# Designing a nanobody against a bacterial ACT domain-containing protein

The target is a bacterial ACT domain-containing protein. Its binding site is a face of β-strands and adjoining loops, where a hydrophobic patch lies among polar side chains.

Target sequence: MKLKQISVFLENRPGVLAELTTLLGEGGVNIRALSIAESRDFGVVRMIVPDPASAAALLGEKGYSIQVVEVLAVEVADEPGGLAKALRALAEERLNVDYLYTFMNKLSENAVIVLRIDNLDFARSVLSKRGFRLLSQEDFSRL

Starting nanobody: EVQLVESGGGVVQPGGSLRLSCVASRIISSILAIAWYRQTPGNQRDWLATIDSSGRTKYADSVKGRFTVSRDNAKNTVYLQMNSLRPEDTALYYCRDIEGIYWGQGTLVTVSS

The predicted pose of the binder on its target:
């Protein structure tokens, strides 16, 4: 099914990320991908985890403010221009990417980009028709 | 993306009060947090206050005690109550869903005698 990202609101203070990741580790939650968007005064941690519902419940129990967000994950060739090819395909269809982050898929040796994007279903269709491999929540639950 | 529309700005004398509104296009309890910022010409946007999905609030030192952020889930609205306004509070005021990247047009507050 559609990939879920967990976004977590964090104070910008020393050790706050270590606290979060320690809690997740103690709860048996593996983080498959992580990105931090921060300002001077607070941060947003964005994560892909195997079981978003369980992770969200754990974080909510511990008093974290969280949001579950639908995102798109796309494999791209790990070579110069690989990311650009996917982004050009979206831009040609006038799709705006709000943000993205990347990591390496160890099994395939391809890069994976996680995208927050308007009109996610159309974006999926565009990339699929162009031959890109899209990753689902199930792909991340088995990693 | 969540659309947020700011309103309630105007001209007010020093010492006065204003309440700004931030109306959301979807249920605000599902939004991670909404933050208020302000910007004067030639400067970066300054963070003022945040209210998260649980109703917890946090304030910048420069406005603590004078500004209060609150929300009304039934109206999908977040408020910024500004009291004891000073000429230095003159700025364009924004609200923002901190998970997204959207910046609206803002609402202008002018504090002048």
């Amino acid at each position: 099914m559609k990939l879920k990202q967990i976004s977590v609101f964090l104070e910008n203070r020393p050790g706050v990320l270590a606290e979060l990741t320690t809690l997740l580790g103690e709860g048996g939650v593996n983080i498959r991908a992580l990105s931090i968007a921060e300002s001077r005064d607070f941060g947003v941690v964005r994560m892909i985890v195997p079981d978003p519902a369980s992770a969200a419940a754990l974080l909510g129990e511990k008093g974290y403010s969280i949001q579950v967000v639908e995102v798109l994950a796309v494999e791209v060739a790990d070579e110069p221009g690989g990311l650009a090819k996917a982004l050009r395909a979206l831009a040609e269809e006038r799709l705006n990417v709000d943000y993205l982050y990347t990591f390496m898929n160890k099994l395939s040796e391809n890069a994976v980009i996680v995208l927050r994007i308007d009109n996610l279903d159309f974006a999926r269709s565009v990339l699929s028709k162009r031959g890109f491999r899209l990753l689902s929540q199930e792909d991340f639950s088995r990693l | 993306e969540v659309q947020l529309v700011e309103s309630g700005g105007g001209v007010v004398q020093p010492g006065g009060s204003l309440r700004l509104s931030c109306v959301a296009s979807r249920i605000i309890s599902s939004i991670l947090a909404i933050a208020w910022y302000r910007q004067t010409p030639g400067n970066q946007r300054d963070w003022l206050a945040t209210i998260d999905s649980s109703g917890r609030t946090k304030y910048a030192d420069s406005v603590k005690g004078r500004f209060t952020v609150s929300r009304d889930n039934a109206k999908n609205t977040v408020y910024l109550q500004m009291n004891s306004l000073r000429p230095e509070d003159t700025a364009l005021y924004y609200c923002r869903d901190i998970e997204g990247i959207y910046w609206g047009q803002g609402t202008l507050v002018t504090v002048s005698s």

All structures and binding changes here come from computer prediction, and none was measured in the laboratory. Numbering is sequential along each chain, without an antibody scheme. Each candidate makes substitutions in the incumbent, the best design so far, and they are carried forward only if it becomes the new incumbent. Substitutions and their old and new residues belong to the binder, while their partners are marked as the target's.

1. In CDR1, Ser30 grazes target Gln67. In CDR2, Asp52 hydrogen-bonds to target Ser65, and in CDR3, Ile98 rests on the target's Phe9, Phe42 and Val44. How does S30E+D52H+I98F compare with the incumbent in affinity? Prediction: It falls far short. No reliable pose emerges. The larger side chains may crowd the interface, but none can be blamed individually.

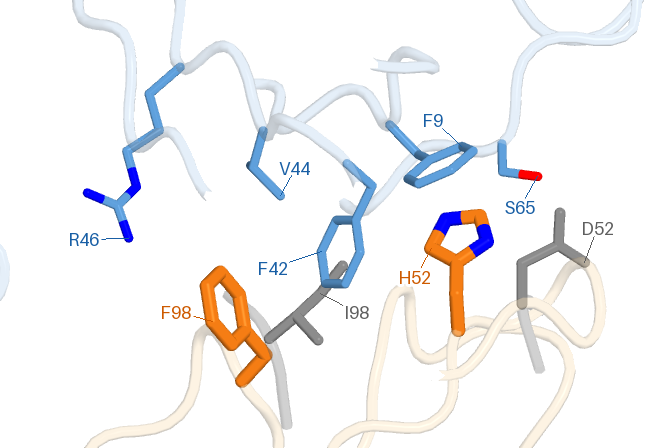
I98F and D52H near target Phe9, Phe42, Val44, Arg46 and Ser65, with old side chains gray, new ones orange and target residues blue. Dashes in these pictures mark polar contacts in a single prediction; the discussion ignores those that don't recur across predictions.

2. Glu99 in CDR3 forms a salt bridge with target Arg46 and hydrogen-bonds to the target's Gln5, Ser7 and Tyr99. Is the binder improved by E99Q? Prediction: It appears not; binding worsens sharply. The complex becomes uncertain. Glutamine keeps the shape but drops the charge, on which this particular design may depend.

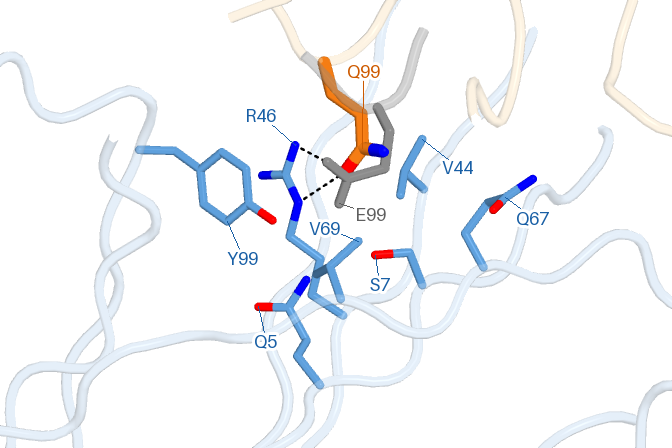
E99Q among target Gln5, Ser7, Arg46 and Tyr99.

3. Leu32 in CDR1 nestles among the target's Ser7, Val8, Phe9, Val44, Ser65, Ile66 and Gln67, with a backbone hydrogen bond to the last. What does L32H do to complex formation? Prediction: It is strongly disfavoured. No binding mode is clear, perhaps because a rigid, polar ring suits this partly hydrophobic hollow poorly.

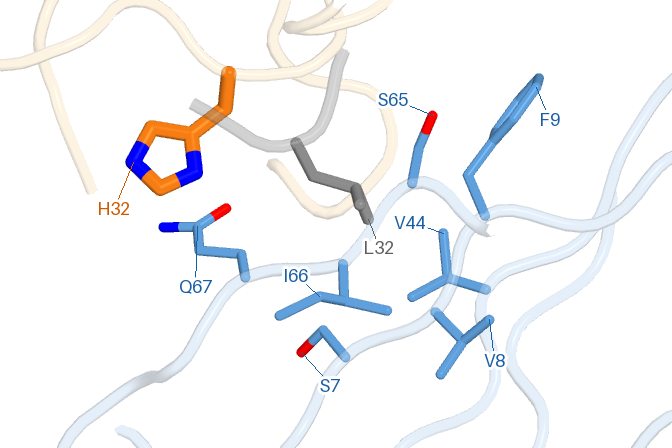
L32H, overlaid on the earlier design's pose, near target Phe9, Val44 and Gln67.

4. Leu32 and Ile98 both touch target Phe9 and Val44, while Arg56 in CDR2 hydrogen-bonds to target Ser65 and the target's Gly63 backbone. Does L32V+R56Y+I98W leave binding better or worse? Prediction: Much worse. The binder cannot be placed with confidence. Valine may underfill the hollow, tryptophan may be too bulky, or arginine's bonds may be missed.

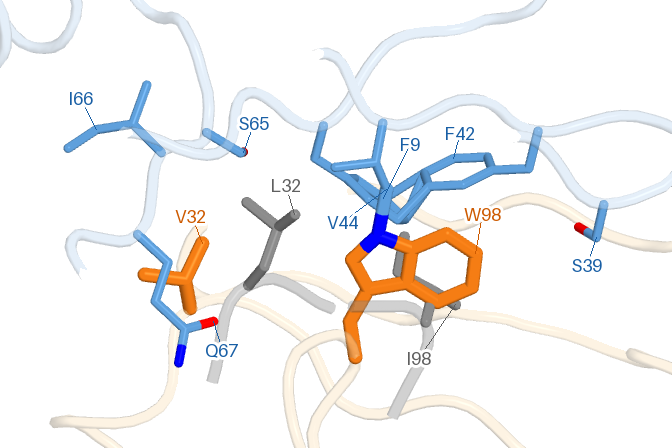
L32V and I98W near target Phe9, Phe42 and Val44.

5. Glu99 ties together the target's polar cluster around Arg46. Does the E99M variant retain less affinity than the incumbent? Prediction: Yes, far less. Its pose is unresolved. Methionine offers neither charge nor good hydrogen bonding, which probably leaves these partners unsatisfied.

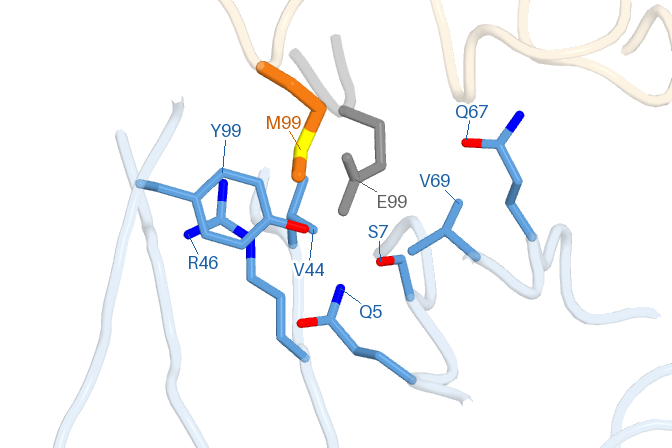
E99M among target Gln5, Ser7, Arg46 and Tyr99.

6. Arg56 reaches the target's Gly63 backbone and Ser65. How does R56N compare with the incumbent? Prediction: It falls well short, with no dependable pose. Asparagine can donate hydrogen bonds too, but may lack the necessary reach or charge.

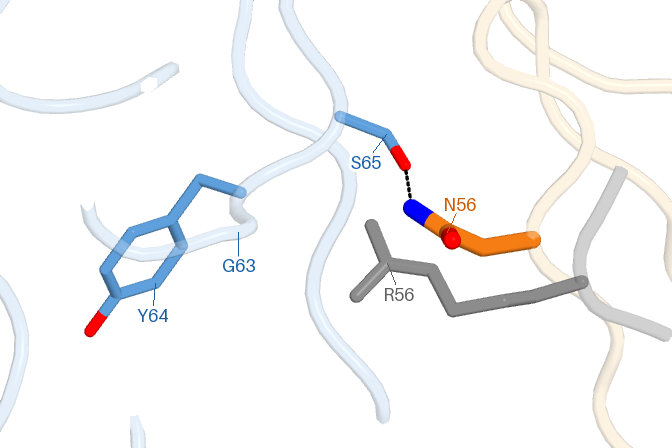
R56N beside target Gly63, Tyr64 and Ser65.

7. Ser53 in CDR2 only brushes target Ser65 and Ile66. Is the binder improved by S53N? Prediction: It appears so, and this candidate becomes the incumbent. Asn53 hydrogen-bonds to target Ser65 and the target's Ile66 backbone. The longer amide side chain seems to span a gap that serine leaves open.

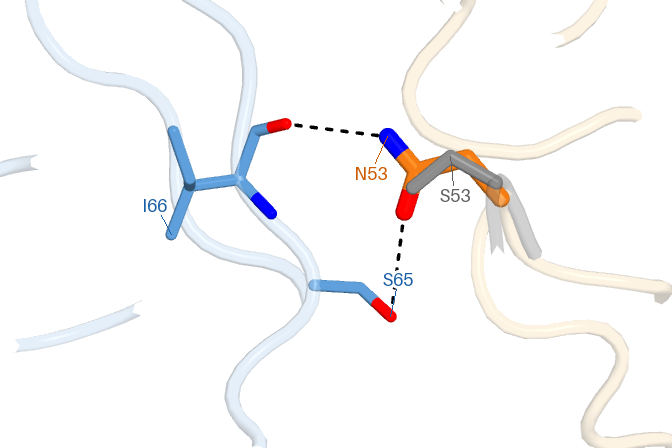
S53N beside target Ser65 and Ile66.

8. Asp52 now lies against target Phe9 and hydrogen-bonds to target Ser65. What does D52N do to complex formation? Prediction: It is disfavoured. Asn52 keeps both contacts, so the cause is not evident locally. A wider shift may be responsible: binder Lys58 gains target Asp41, but the binder's Leu32, Arg56 and Ile98 lose contacts with target Gln67, Ser65 and Val44, respectively.

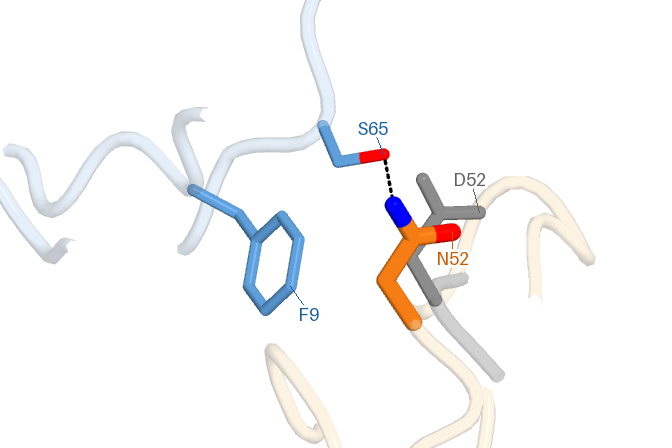
D52N beside target Phe9 and Ser65.

9. Ile101 in CDR3 leans on target Asp98. Does I101L leave binding better or worse? Prediction: Much worse. Leucine still touches that aspartate, but binder Glu99 loses its backbone bond to target Arg46 and its packing against target Tyr99. The altered branching may disturb the loop, though the contacts hardly explain so large a drop.

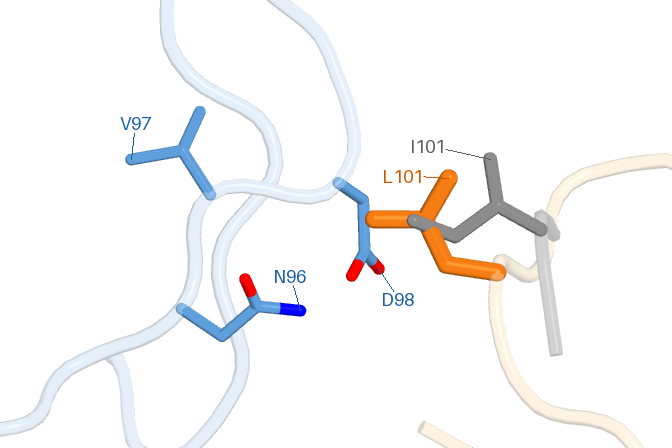
I101L near target Asn96, Val97 and Asp98.

10. Asp52 and Ser54 in CDR2 both hydrogen-bond to target Ser65, and Glu99 pairs with target Arg46. Does D52N+S54R+E99Q retain less affinity than the incumbent? Prediction: No, about the same, and the incumbent stays. Asn52 loses its hydrogen bond, Arg54 bonds to the target's Gly60 backbone, and Gln99 bonds to target Arg46 and Gln67. Gains and losses plausibly cancel.

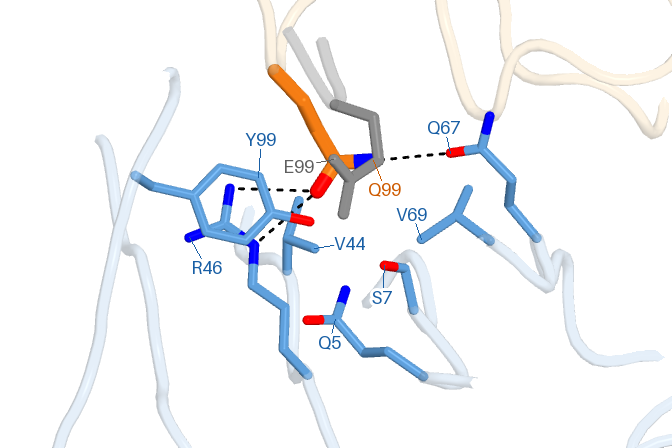
E99Q near target Arg46, Gln67 and Tyr99.

11. Thr50 in CDR2 touches target Phe9, Asp52 bonds to target Ser65, and Glu99 holds the salt bridge. How does T50V+D52S+E99H compare with the incumbent? Prediction: It falls short. Val50 adds target Phe42, Ser52 keeps the bond, and His99 hydrogen-bonds to target Arg46. However, the salt bridge goes, as do the bonds from binder Asn53 and Arg56 to target Ser65, and these losses may outweigh the extra packing.

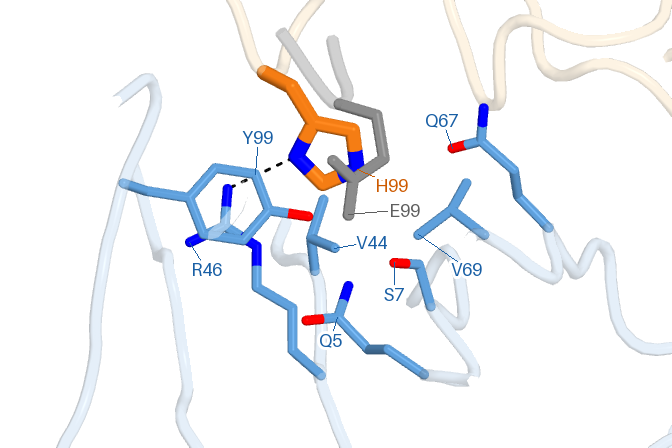
E99H near target Val44, Arg46 and Tyr99.

12. Glu99 still engages the target's Gln5, Ser7, Arg46 and Tyr99. Now that Asn53 is present, is the binder improved by E99Q? Prediction: It appears not; binding worsens. Gln99 bonds to target Arg46 and Gln67 but gives up the salt bridge, and binder Leu32 and Asn53 lose their bonds to target Gln67 and Ser65. A new salt bridge from binder Lys58 to target Glu11 apparently does not compensate.

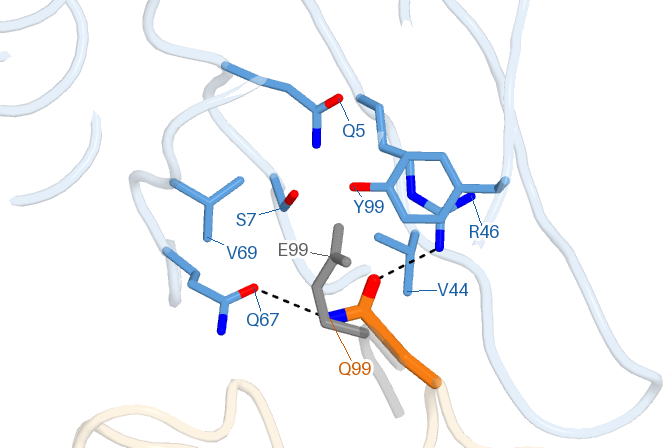
E99Q near target Val44, Arg46 and Gln67.

13. Ile31 in CDR1 skims target Gln67, Arg56 bonds to target Gly63 and Ser65, and Tyr102 in CDR3 bonds to target Asp98. What does I31Y+R56G+Y102N do to complex formation? Prediction: It is strongly disfavoured, and no convincing pose remains. Losing Arg56 could suffice, as candidate 6 suggests, but the other substitutions may contribute.

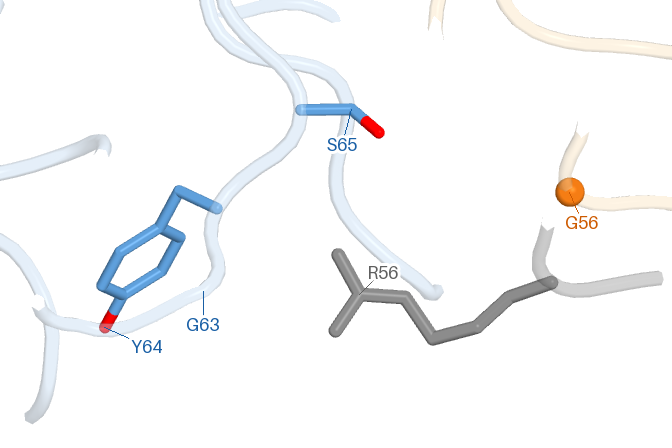
R56G beside target Gly63, Tyr64 and Ser65.

14. Asp52 contacts target Phe9 and Ser65, Lys58 in CDR2 scarcely reaches target Glu11 and Asp41, and Glu99 pairs with target Arg46. Does D52N+K58L+E99Q leave binding better or worse? Prediction: Better, and it becomes the incumbent. Leu58 settles against the target's Phe9, Glu11 and Phe42, while binder Arg56 leaves target Gly63 and Ser65 for a salt bridge with target Glu11. Asn52 bonds to target Ser65, and Gln99 to target Arg46 and Gln67. Covering the aromatic patch may help, but K58L is never tested alone. Since D52N and E99Q each hurt separately, context evidently matters.

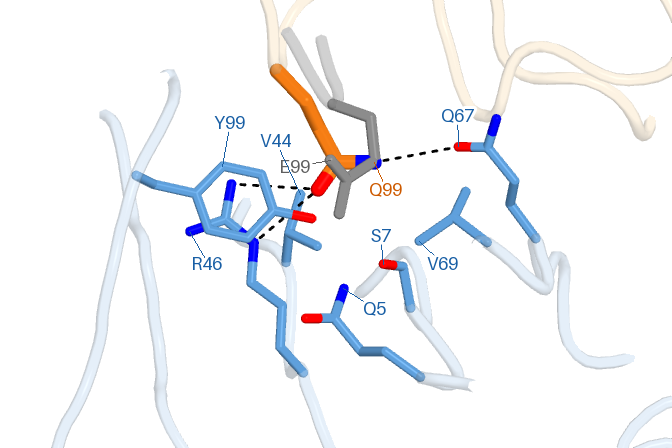
E99Q among target Ser7, Arg46, Gln67 and Tyr99.

15. Leu32 fills its hollow, Ser54 bonds to target Ser65, and Leu58 covers target Phe9 and Phe42. Does L32K+S54R+L58M retain less affinity than the incumbent? Prediction: Yes, far less. No trustworthy complex forms. Burying lysine's charge at position 32 is a plausible cause, though it is not isolated.

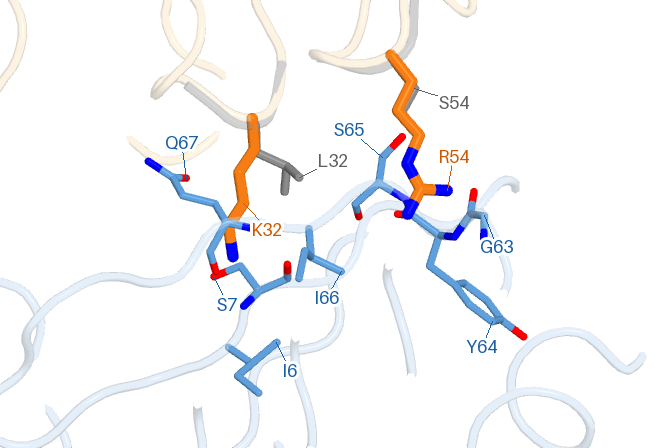
L32K and S54R, overlaid on the earlier design's pose, near target Ser7, Gly63, Ser65 and Gln67.

16. Ser54 bonds to target Ser65, Ile98 touches target Phe9 and Phe42, and Ile101 meets target Asp98. How does S54R+I98L+I101N compare with the incumbent? Prediction: It outperforms the incumbent and replaces it. Arg54 lies along target Gly63 and Ser65, bonding to the target's Gly60 and Tyr64 backbones. Leu98 keeps target Phe42, and Asn101 has no lasting partner. Arginine's reach to backbone carbonyls may help, although credit cannot be divided among the substitutions.

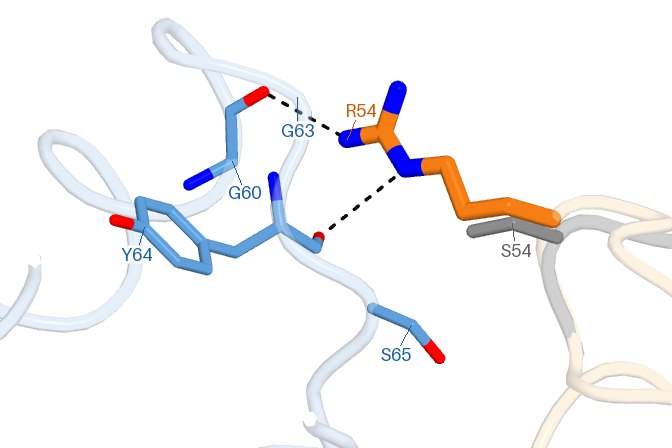
S54R beside target Gly60, Gly63, Tyr64 and Ser65.

17. Leu98 rests against target Phe42. Is the binder improved by L98D? Prediction: It appears not; binding worsens greatly. Asp98 makes only glancing contact with the target's Val44, Arg46 and Gln67, and binder Trp47 and Leu58 also lose target Phe42. A short, charged side chain probably cannot cover this hydrophobic surface.

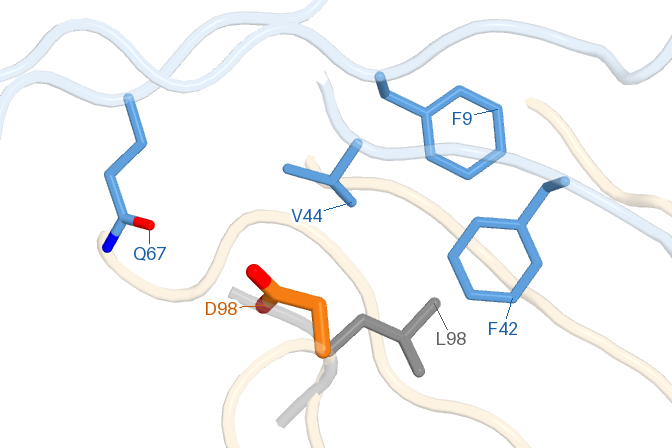
L98D near target Phe9, Phe42, Val44 and Gln67.

The best design overall is candidate 16, carrying D52N+S53N+S54R+K58L+I98L+E99Q+I101N. It has a confidently modelled interface and is predicted to bind far better than the starting nanobody.

Final sequence: EVQLVESGGGVVQPGGSLRLSCVASRIISSILAIAWYRQTPGNQRDWLATINNRGRTLYADSVKGRFTVSRDNAKNTVYLQMNSLRPEDTALYYCRDLQGNYWGQGTLVTVSS

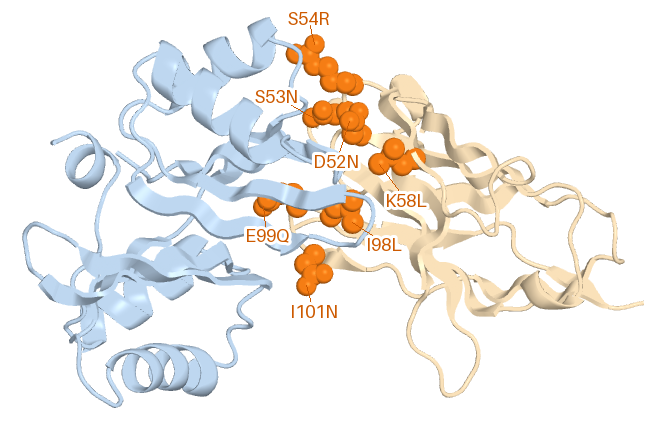
The final complex, with the target pale blue, the binder pale orange and side chains that differ from the start as orange spheres.

The predictions favour a binder that covers the target's Phe9, Phe42 and Val44 with mainly hydrophobic side chains. Leu32 occupies the central hollow and bonds through its backbone to target Gln67, supported by the binder's Ala33, Trp47, Thr50, Leu58 and Leu98. Positions 32 and 98 appear to need medium-sized aliphatic residues, with leucine the only successful choice at 32.

Around that core, the predictions favour polar side chains with enough reach: binder Asn53 for target Ser65 and Ile66, Arg54 for the backbone near target Gly60 and Tyr64, Arg56 for target Glu11, and Tyr102 for target Asp98. Binder position 99 needs a hydrogen-bonding partner for the target's Gln5, Ser7, Arg46 and Tyr99. Glutamate serves, as does glutamine when accompanied by suitable CDR2 substitutions.

The predictions argue against rings or charges at binder positions 32 and 98, replacing Arg56, methionine at 99 and leucine at 101, though some of this evidence comes from combined substitutions. They also caution against dismissing a substitution on its solo result, since its effect can depend on the rest of the interface.